Biochemist: The site on S100-B mixes oily side chains with charged ones, so a binder has to cover a hydrophobic surface without stranding charges away from water. How does a nanobody manage that?

The S100-B target is: MSELEKAMIAIIEAFHQYSGKEGDKHKLKKSELKELINNELSHFLGEIKDQETVDKVMEALDCDGDAECDFQEFVAFIAMVTAACHEFFEQE

The starting nanobody is: QLQLVESGGGLVQAGGSMRLSCAASGTGYLLVAGWHRQAPGKQRELVAGIRGDITDYDDSVKGRFTISRDNTKNTVYLQMNSLKVEDTAVYYCAALFITGGLRIFWGQGTQVTVSS

Folding the sequences together gives this model.
Amino acid sequence: MSELEKAMIAIIEAFHQYSGKEGDKHKLKKSELKELINNELSHFLGEIKDQETVDKVMEALDCDGDAECDFQEFVAFIAMVTAACHEFFEQE
Amino acid sequence: QLQLVESGGGLVQAGGSMRLSCAASGTGYLLVAGWHRQAPGKQRELVAGIRGDITDYDDSVKGRFTISRDNTKNTVYLQMNSLKVEDTAVYYCAALFITGGLRIFWGQGTQVTVSS
Repeated sequence: MSELEKAMIAIIEAFHQYSGKEGDKHKLKKSELKELINNELSHFLGEIKDQETVDKVMEALDCDGDAECDFQEFVAFIAMVTAACHEFFEQE
Repeated sequence: QLQLVESGGGLVQAGGSMRLSCAASGTGYLLVAGWHRQAPGKQRELVAGIRGDITDYDDSVKGRFTISRDNTKNTVYLQMNSLKVEDTAVYYCAALFITGGLRIFWGQGTQVTVSS
């Protein structure tokens, strides 16, 4: 398994680790998304402490308006964070 | 639509201070922001970043520069103290915003010139 494939599996595993805590195991609630960001993405996005920021991130990702983030929306989020970090930290 | 506008640059004597501002025009929600600089003949480098409560600084400016932000104004600041001739550069602000998605925006740059 290549390093890229391992990274893709890590993305899938992170989603399920946090979405599997309660309710619909195929979607992330705001609290689960906040926990995922703070535990897994804090080096890129910092720690999110205020509810308004969580609400805005969820609103930006929640294409179907159900206030939860499905896997496709989560992957789009990861792609956007990755692209932003690449541009922001690597200025060449 | 959304634009970042830097202000506050100019000419300053070595040992002096200067405050740069970067204001977002338009609608958006600031997540991550930073200041980069590009000196003549050099590559652009990250000077200071702020994300959540975390601030980071290049070693060459640590203790002299302070990044901060005002989320109510979508504005990022860089306070530059004890300026050195080596700090002469074009300073660019960059920010990750929520505006119909997550996007990086860059300012046009503002010249900072430190004279001896």

Structural biologist: Every structure and outcome here is a computed prediction, and none is an experimental measurement. Numbering runs sequentially along each chain, with no antibody scheme. Each step is compared with the template, meaning the best design so far.

Biochemist: Take the binder's isoleucine 54 to arginine. It sits in CDR2, grazing the target's Ser42 and Gly46.

Structural biologist: The mutation is predicted to be neutral, so the template stays. Arg54 only brushes the target's Ser42 and His43, apparently gaining little. Elsewhere, binder Tyr29 loses contact with target Glu52, and binder Gln43 with target Glu92.

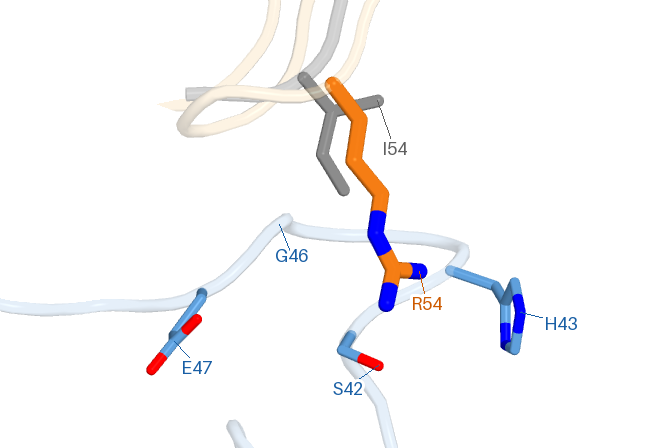
Isoleucine 54 to arginine, with the old side chain gray, the new one orange, and target Ser42, His43, Gly46 and Glu47 blue. Each close-up shows one of several predicted models, with close polar atoms joined by dashes; only those that persist from model to model count as bonds in the text.

Biochemist: What about leucine 96 to asparagine, in CDR3? The leucine rests against the target's Ala84.

Structural biologist: That variant is less likely to bind, by the model, and is dropped. It has no reliable placement on the target. Asparagine is close to leucine in size, so the likely cost is putting a polar amide against a nonpolar surface.

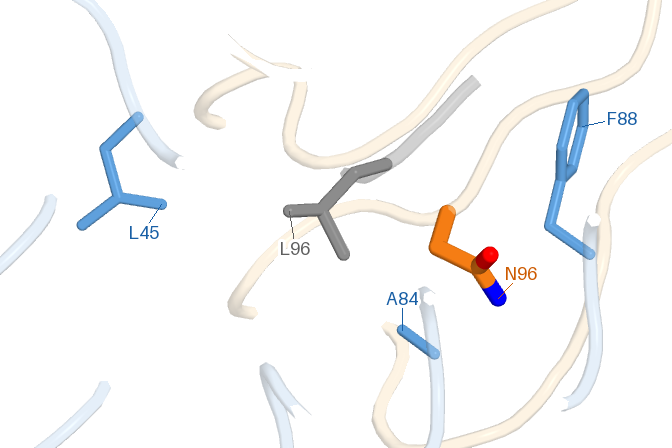
Leucine 96 to asparagine, with target Leu45, Ala84 and Phe88.

Biochemist: And isoleucine 104 to valine, where CDR3 lies against the target's Glu87 and Phe88?

Structural biologist: It comes out about level in the prediction, and isoleucine stays. Val104 meets the target's Ala84 and Glu87, while the binder's His36 and Leu46 stop packing against target Phe88. A smaller branched hydrophobic residue seems adequate here.

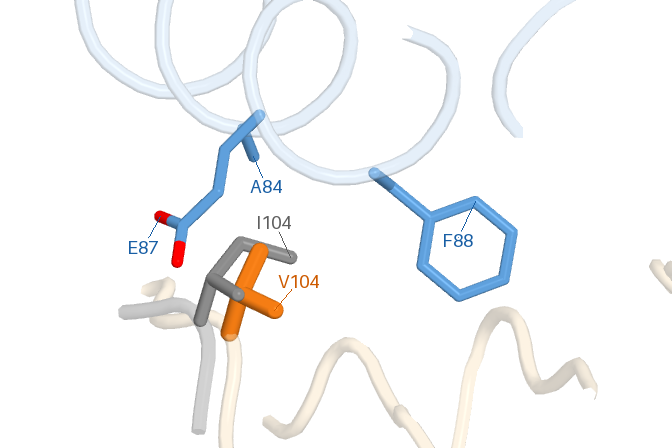
Isoleucine 104 to valine, beside target Ala84, Glu87 and Phe88.

Biochemist: This step pairs tyrosine 29 to glutamate with alanine 33 to valine, both in CDR1. The tyrosine lies along the target's Glu52, Thr53 and Lys56, and the alanine just reaches its Phe88.

Structural biologist: The predicted effect is negative, and neither is kept. The model cannot place this variant with confidence. Glutamate might be repelled by nearby target acids, or valine might crowd its surroundings, but their effects can't be separated.

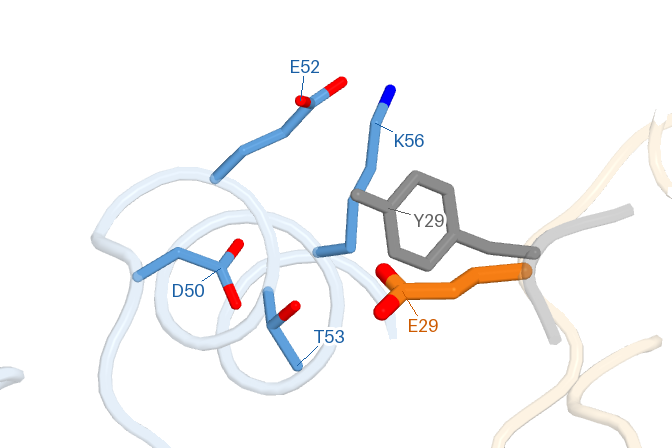
Tyrosine 29 to glutamate, overlaid on the template's pose, with target Asp50, Glu52, Thr53 and Lys56.

Biochemist: What happens against that same stretch of target helix with tyrosine 29 to aspartate alone?

Structural biologist: Predicted binding is about unchanged, so the template keeps tyrosine. Asp29 contacts the target's Lys56 and forms a salt bridge with it, which may compensate for the ring's lost packing.

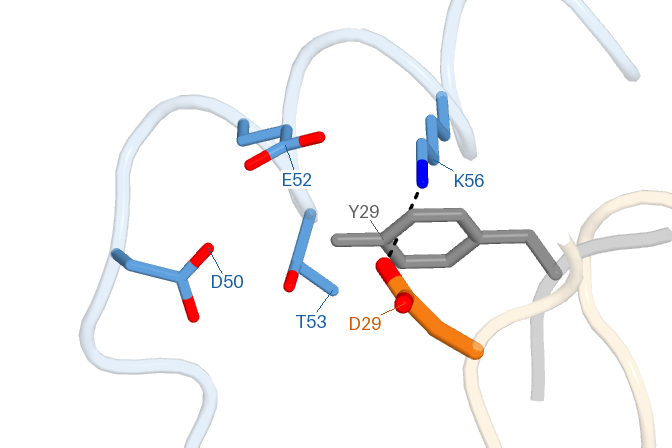
Tyrosine 29 to aspartate, near target Asp50, Glu52, Thr53 and Lys56.

Biochemist: In CDR3, Leu102 leans on the target's Phe77 and Met80. How does leucine 102 to isoleucine fare?

Structural biologist: It comes out ahead in the prediction and becomes the template. Ile102 keeps the same partners, and binder Leu96 gains contact with target Phe88. Moving the side chain's branch nearer the backbone may seat the loop better on this hydrophobic surface.

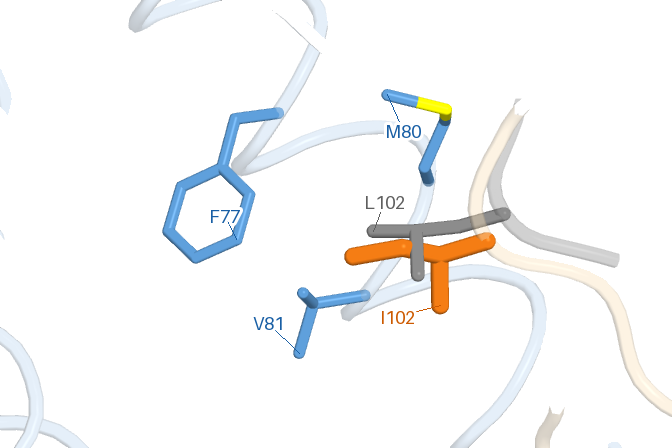
Leucine 102 to isoleucine, with target Phe77, Met80 and Val81.

Biochemist: With binder Leu96 now touching the target's Ala84 and Phe88, what does leucine 96 to asparagine do on this template?

Structural biologist: The variant is expected to be a much weaker binder, and leucine stays. Again no dependable pose emerges. The penalty may be larger because the leucine now has more hydrophobic contact to lose.

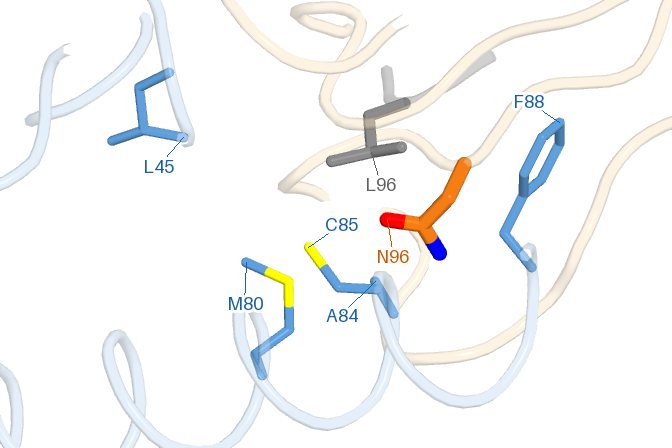
Leucine 96 to asparagine, among target Leu45, Met80, Ala84, Cys85 and Phe88.

Biochemist: And isoleucine 102 to lysine, at the contact with the target's Phe77 and Met80?

Structural biologist: That is predicted to be strongly deleterious and is discarded. The binding geometry is uncertain, but aromatic and methionine side chains probably offer too little to repay pulling a charged amine out of water.

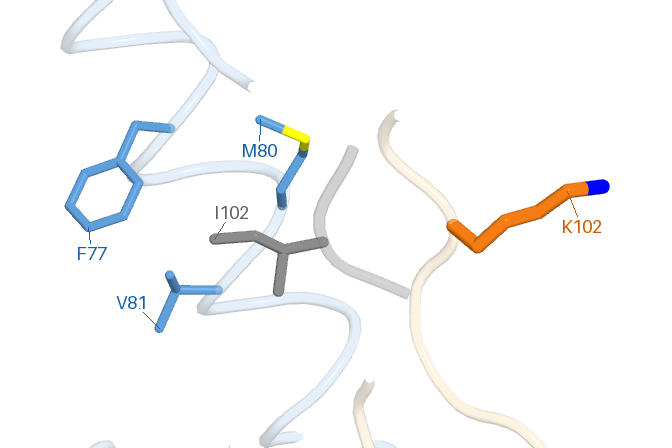
Isoleucine 102 to lysine, overlaid on the template's pose, with target Phe77, Met80 and Val81.

Biochemist: Binder Ala33 only skims the target's Phe88. What about alanine 33 to serine?

Structural biologist: It comes out behind in the prediction, so alanine remains. Ser33 makes the same marginal contact, and the contacts don't explain the loss.

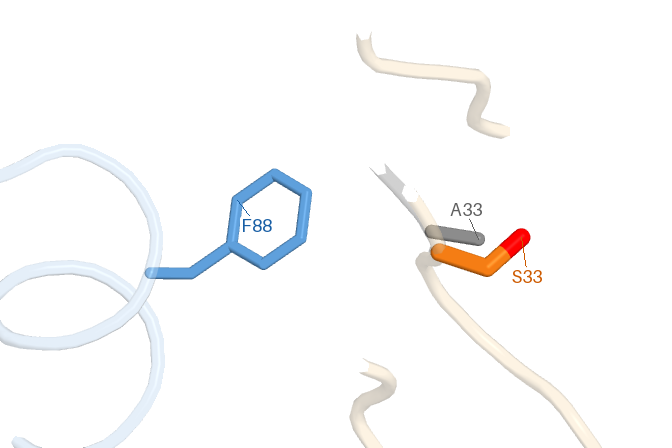
Alanine 33 to serine, beside target Phe88.

Biochemist: Then glycine 101 to lysine, in CDR3, where the glycine lightly brushes the target's Ala60 and Met80?

Structural biologist: The predicted effect is negative, and glycine stays. Lys101 merely grazes target Ala60 and finds no charged partner. Glycine allows backbone shapes that other residues resist, and the loop may need that freedom.

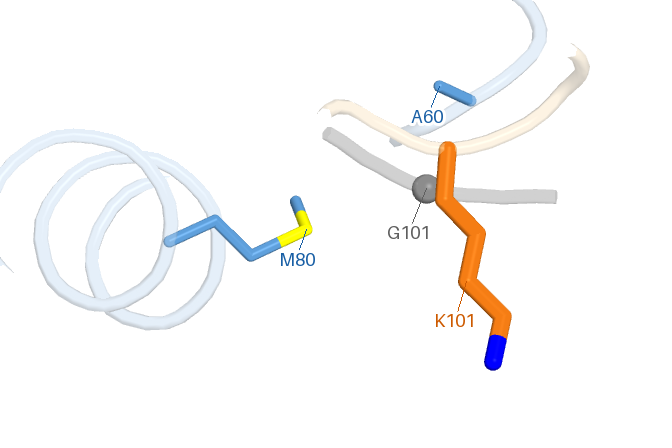
Glycine 101 to lysine, near target Ala60 and Met80.

Biochemist: How about tyrosine 29 to lysine? In this template, the tyrosine hydrogen-bonds to the target's Asp50 and Thr53 and lies against its Glu52, Thr53 and Lys56.

Structural biologist: This is expected to be a weaker binder and isn't kept. Lys29 does form salt bridges with the target's Asp50 and Glu52, and still touches its Thr53 and Lys56. Exposed salt bridges often earn little, and the positive charge of target Lys56 may explain why aspartate is tolerated better than lysine.

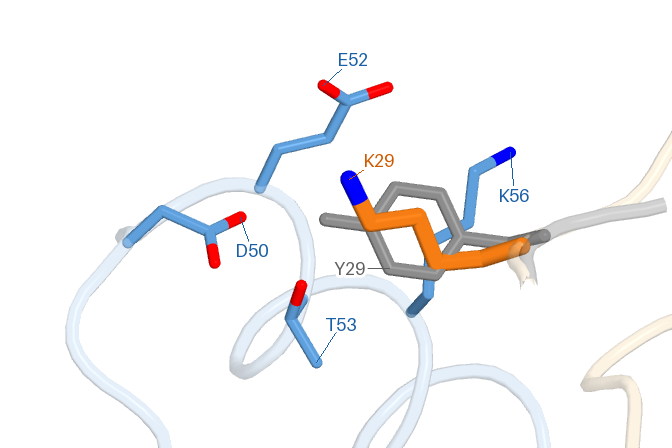
Tyrosine 29 to lysine, with target Asp50, Glu52, Thr53 and Lys56.

Biochemist: In CDR2, Arg51 hydrogen-bonds to the backbone of target His43 and runs along His43, Phe44, Leu45 and Gly46. What follows from arginine 51 to histidine?

Structural biologist: The variant is far less likely to bind, by the model, so the template holds. No trustworthy pose is found. A short, rigid ring probably can't follow arginine's path along the surface or reach the same backbone partner.

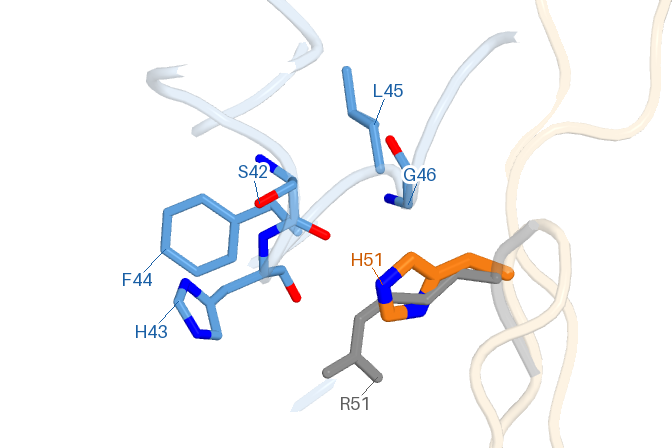
Arginine 51 to histidine, overlaid on the template's pose, with target Ser42 through Gly46.

Biochemist: What does isoleucine 54 to arginine do on the present template? The isoleucine still hardly reaches the target's Ser42 and Gly46.

Structural biologist: Here it is predicted to be beneficial, and it joins the template. Arg54 hydrogen-bonds to target His43, while binder Arg51 gives up packing against the target's His43 and Gly46 and picks up Phe89. The hydrogen bond, absent in the earlier neutral step, plausibly supplies the gain. The contacts don't reveal why it forms only with the binder's Ile102 present.

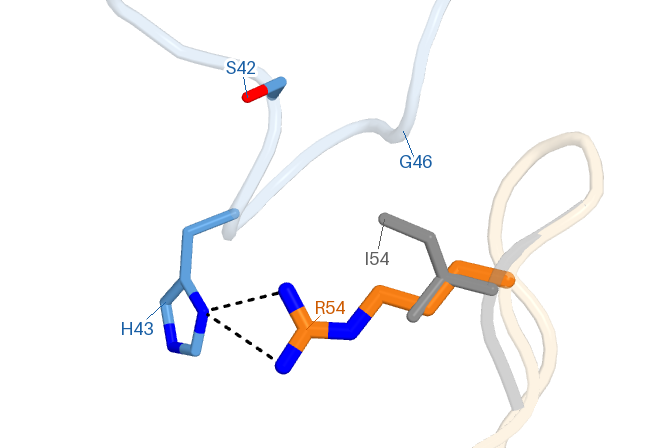
Isoleucine 54 to arginine, beside target Ser42, His43 and Gly46.

Biochemist: Now arginine 51 to proline, together with leucine 96 to isoleucine. The arginine holds the target's His43 backbone and touches its Phe89, and the leucine meets its Ala84 and Phe88.

Structural biologist: The pair is more likely to bind, by the model, and both mutations carry forward. Pro51 rests on target Leu45, and Ile96 on target Ala84. Binder Arg54 now lies against target His43 and hydrogen-bonds to the backbone there and at Ser42. It may be taking over the departed arginine's role, but neither mutation can be credited alone.

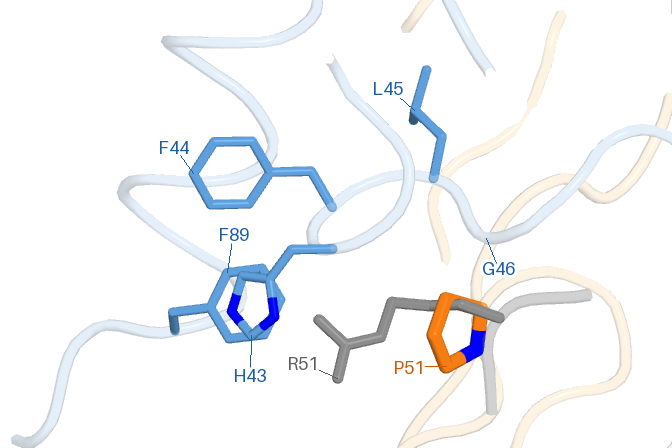
Arginine 51 to proline, with target His43 through Gly46 and Phe89.

Biochemist: With that proline against the target's Leu45, what about proline 51 to phenylalanine?

Structural biologist: It falls far behind in the prediction, and proline stays. The model settles on no convincing arrangement. Taken with histidine, this suggests that an aromatic ring fits poorly here, even a hydrophobic one.

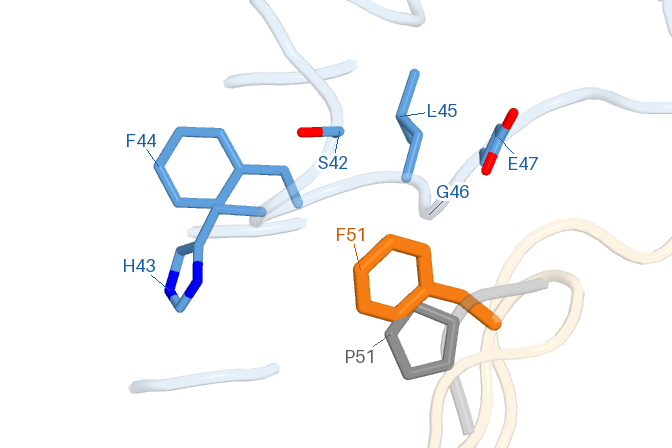
Proline 51 to phenylalanine, overlaid on the template's pose, with target Ser42 through Glu47.

Biochemist: And isoleucine 96 to tyrosine, where the binder sits on target Ala84?

Structural biologist: The predicted effect is strongly negative, so isoleucine is retained. Tyr96 reaches the target's Leu45, Ala84, Cys85 and Phe88, but touching more doesn't mean fitting better. The ring may crowd the site, and its hydroxyl, like asparagine's amide, may be poorly satisfied there.

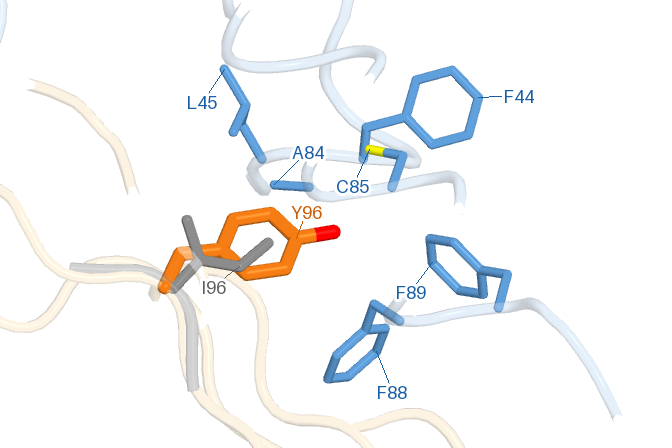
Isoleucine 96 to tyrosine, among target Phe44, Leu45, Ala84, Cys85, Phe88 and Phe89.

Biochemist: This step combines alanine 33 to leucine with isoleucine 104 to phenylalanine. The alanine grazes target Phe88, and the isoleucine now contacts target Ala84, Glu87 and Phe88.

Structural biologist: Together they are predicted to be strongly deleterious, and both are dropped. Each position keeps its partners, and binder Ile96 gains target Cys85, but the binder's framework Trp106 loses its hydrogen bond and packing with target Glu87. Added bulk may displace the tryptophan, though either mutation could contribute.

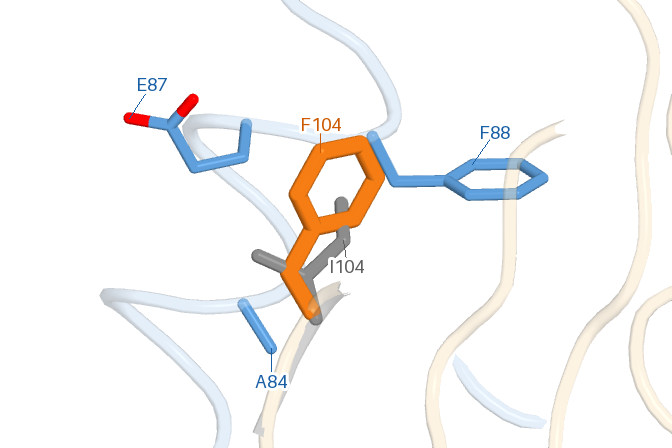
Isoleucine 104 to phenylalanine, with target Ala84, Glu87 and Phe88.

Biochemist: What about isoleucine 104 to tyrosine by itself, against those same target residues?

Structural biologist: That variant is expected to be a weaker binder, so the template is unchanged. Tyr104 keeps those partners, yet binder Trp106 again loses its hold on target Glu87, and binder Arg54 stops packing against target His43. Since valine is tolerated, the likely trouble is a large ring disturbing the neighboring tryptophan.

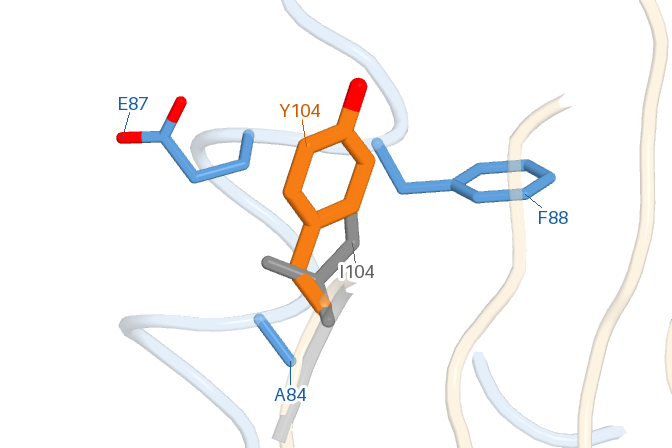
Isoleucine 104 to tyrosine, beside target Ala84, Glu87 and Phe88.

Biochemist: In CDR1, Val32 touches the target's Leu45 and Phe88. What does valine 32 to alanine do?

Structural biologist: Binding is far less likely, by the model, and valine stays. Ala32 only brushes target Phe44, and binder Arg54 loses its packing against target His43. Valine's methyl groups probably fill a hydrophobic gap that alanine leaves open.

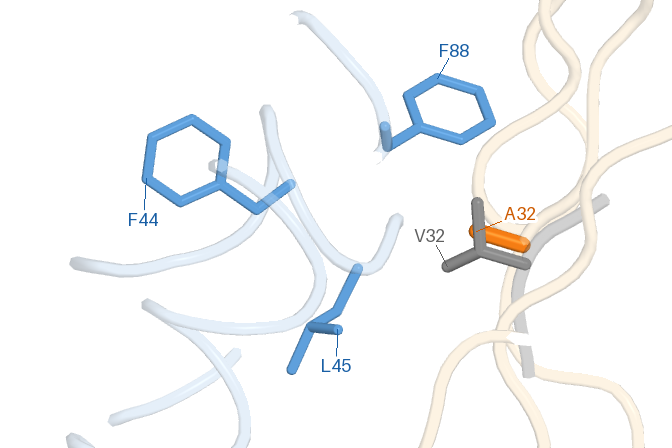
Valine 32 to alanine, with target Phe44, Leu45 and Phe88.

Biochemist: Which design leads overall?

Structural biologist: The one carrying arginine 51 to proline, isoleucine 54 to arginine, leucine 96 to isoleucine and leucine 102 to isoleucine. It is expected to be a much stronger binder than the start, and its interface is predicted with confidence.

Its sequence is: QLQLVESGGGLVQAGGSMRLSCAASGTGYLLVAGWHRQAPGKQRELVAGIPGDRTDYDDSVKGRFTISRDNTKNTVYLQMNSLKVEDTAVYYCAAIFITGGIRIFWGQGTQVTVSS

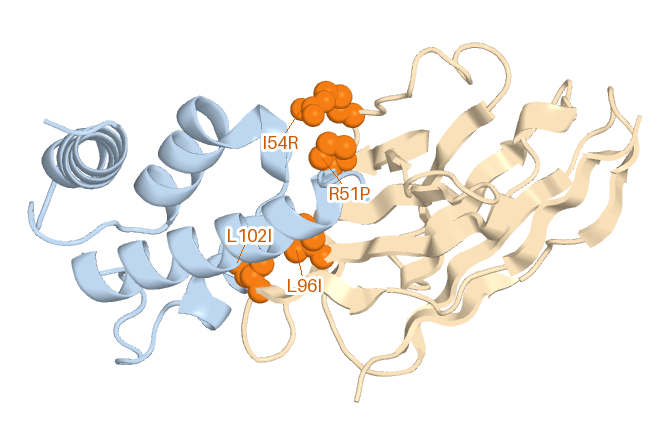
The final complex, with the target pale blue, the binder pale orange, and side chains that differ from the start as orange spheres.

Biochemist: So what does this target want from a binder?

Structural biologist: The predictions favor medium-sized aliphatic side chains across the hydrophobic center. Binder Val32 meets target Leu45 and Phe88, Ile96 meets target Ala84, Ile102 covers target Phe77 and Met80, and Ile104 lies along target Ala84, Glu87 and Phe88. The framework takes part too, although no step varies it, with His36 and Leu46 against target Phe88 and Trp106 bonded to target Glu87.

Around that center, they favor well-placed polar groups. Binder Arg54 bonds to the target backbone at Ser42 and His43, with compact Pro51 nearby, and binder Asp53 pairs with target Lys49. Tyrosine suits binder position 29, with aspartate about equal on the starting design.

They disfavor polar or charged replacements at binder positions 96 and 102, aromatic rings at 51, 96 and 104, lysine at 29 or 101, and shrinking Val32 to alanine. Position 33 looks best left as alanine. Throughout, the predictions favor matching size and polarity to the local surface over simply adding contacts.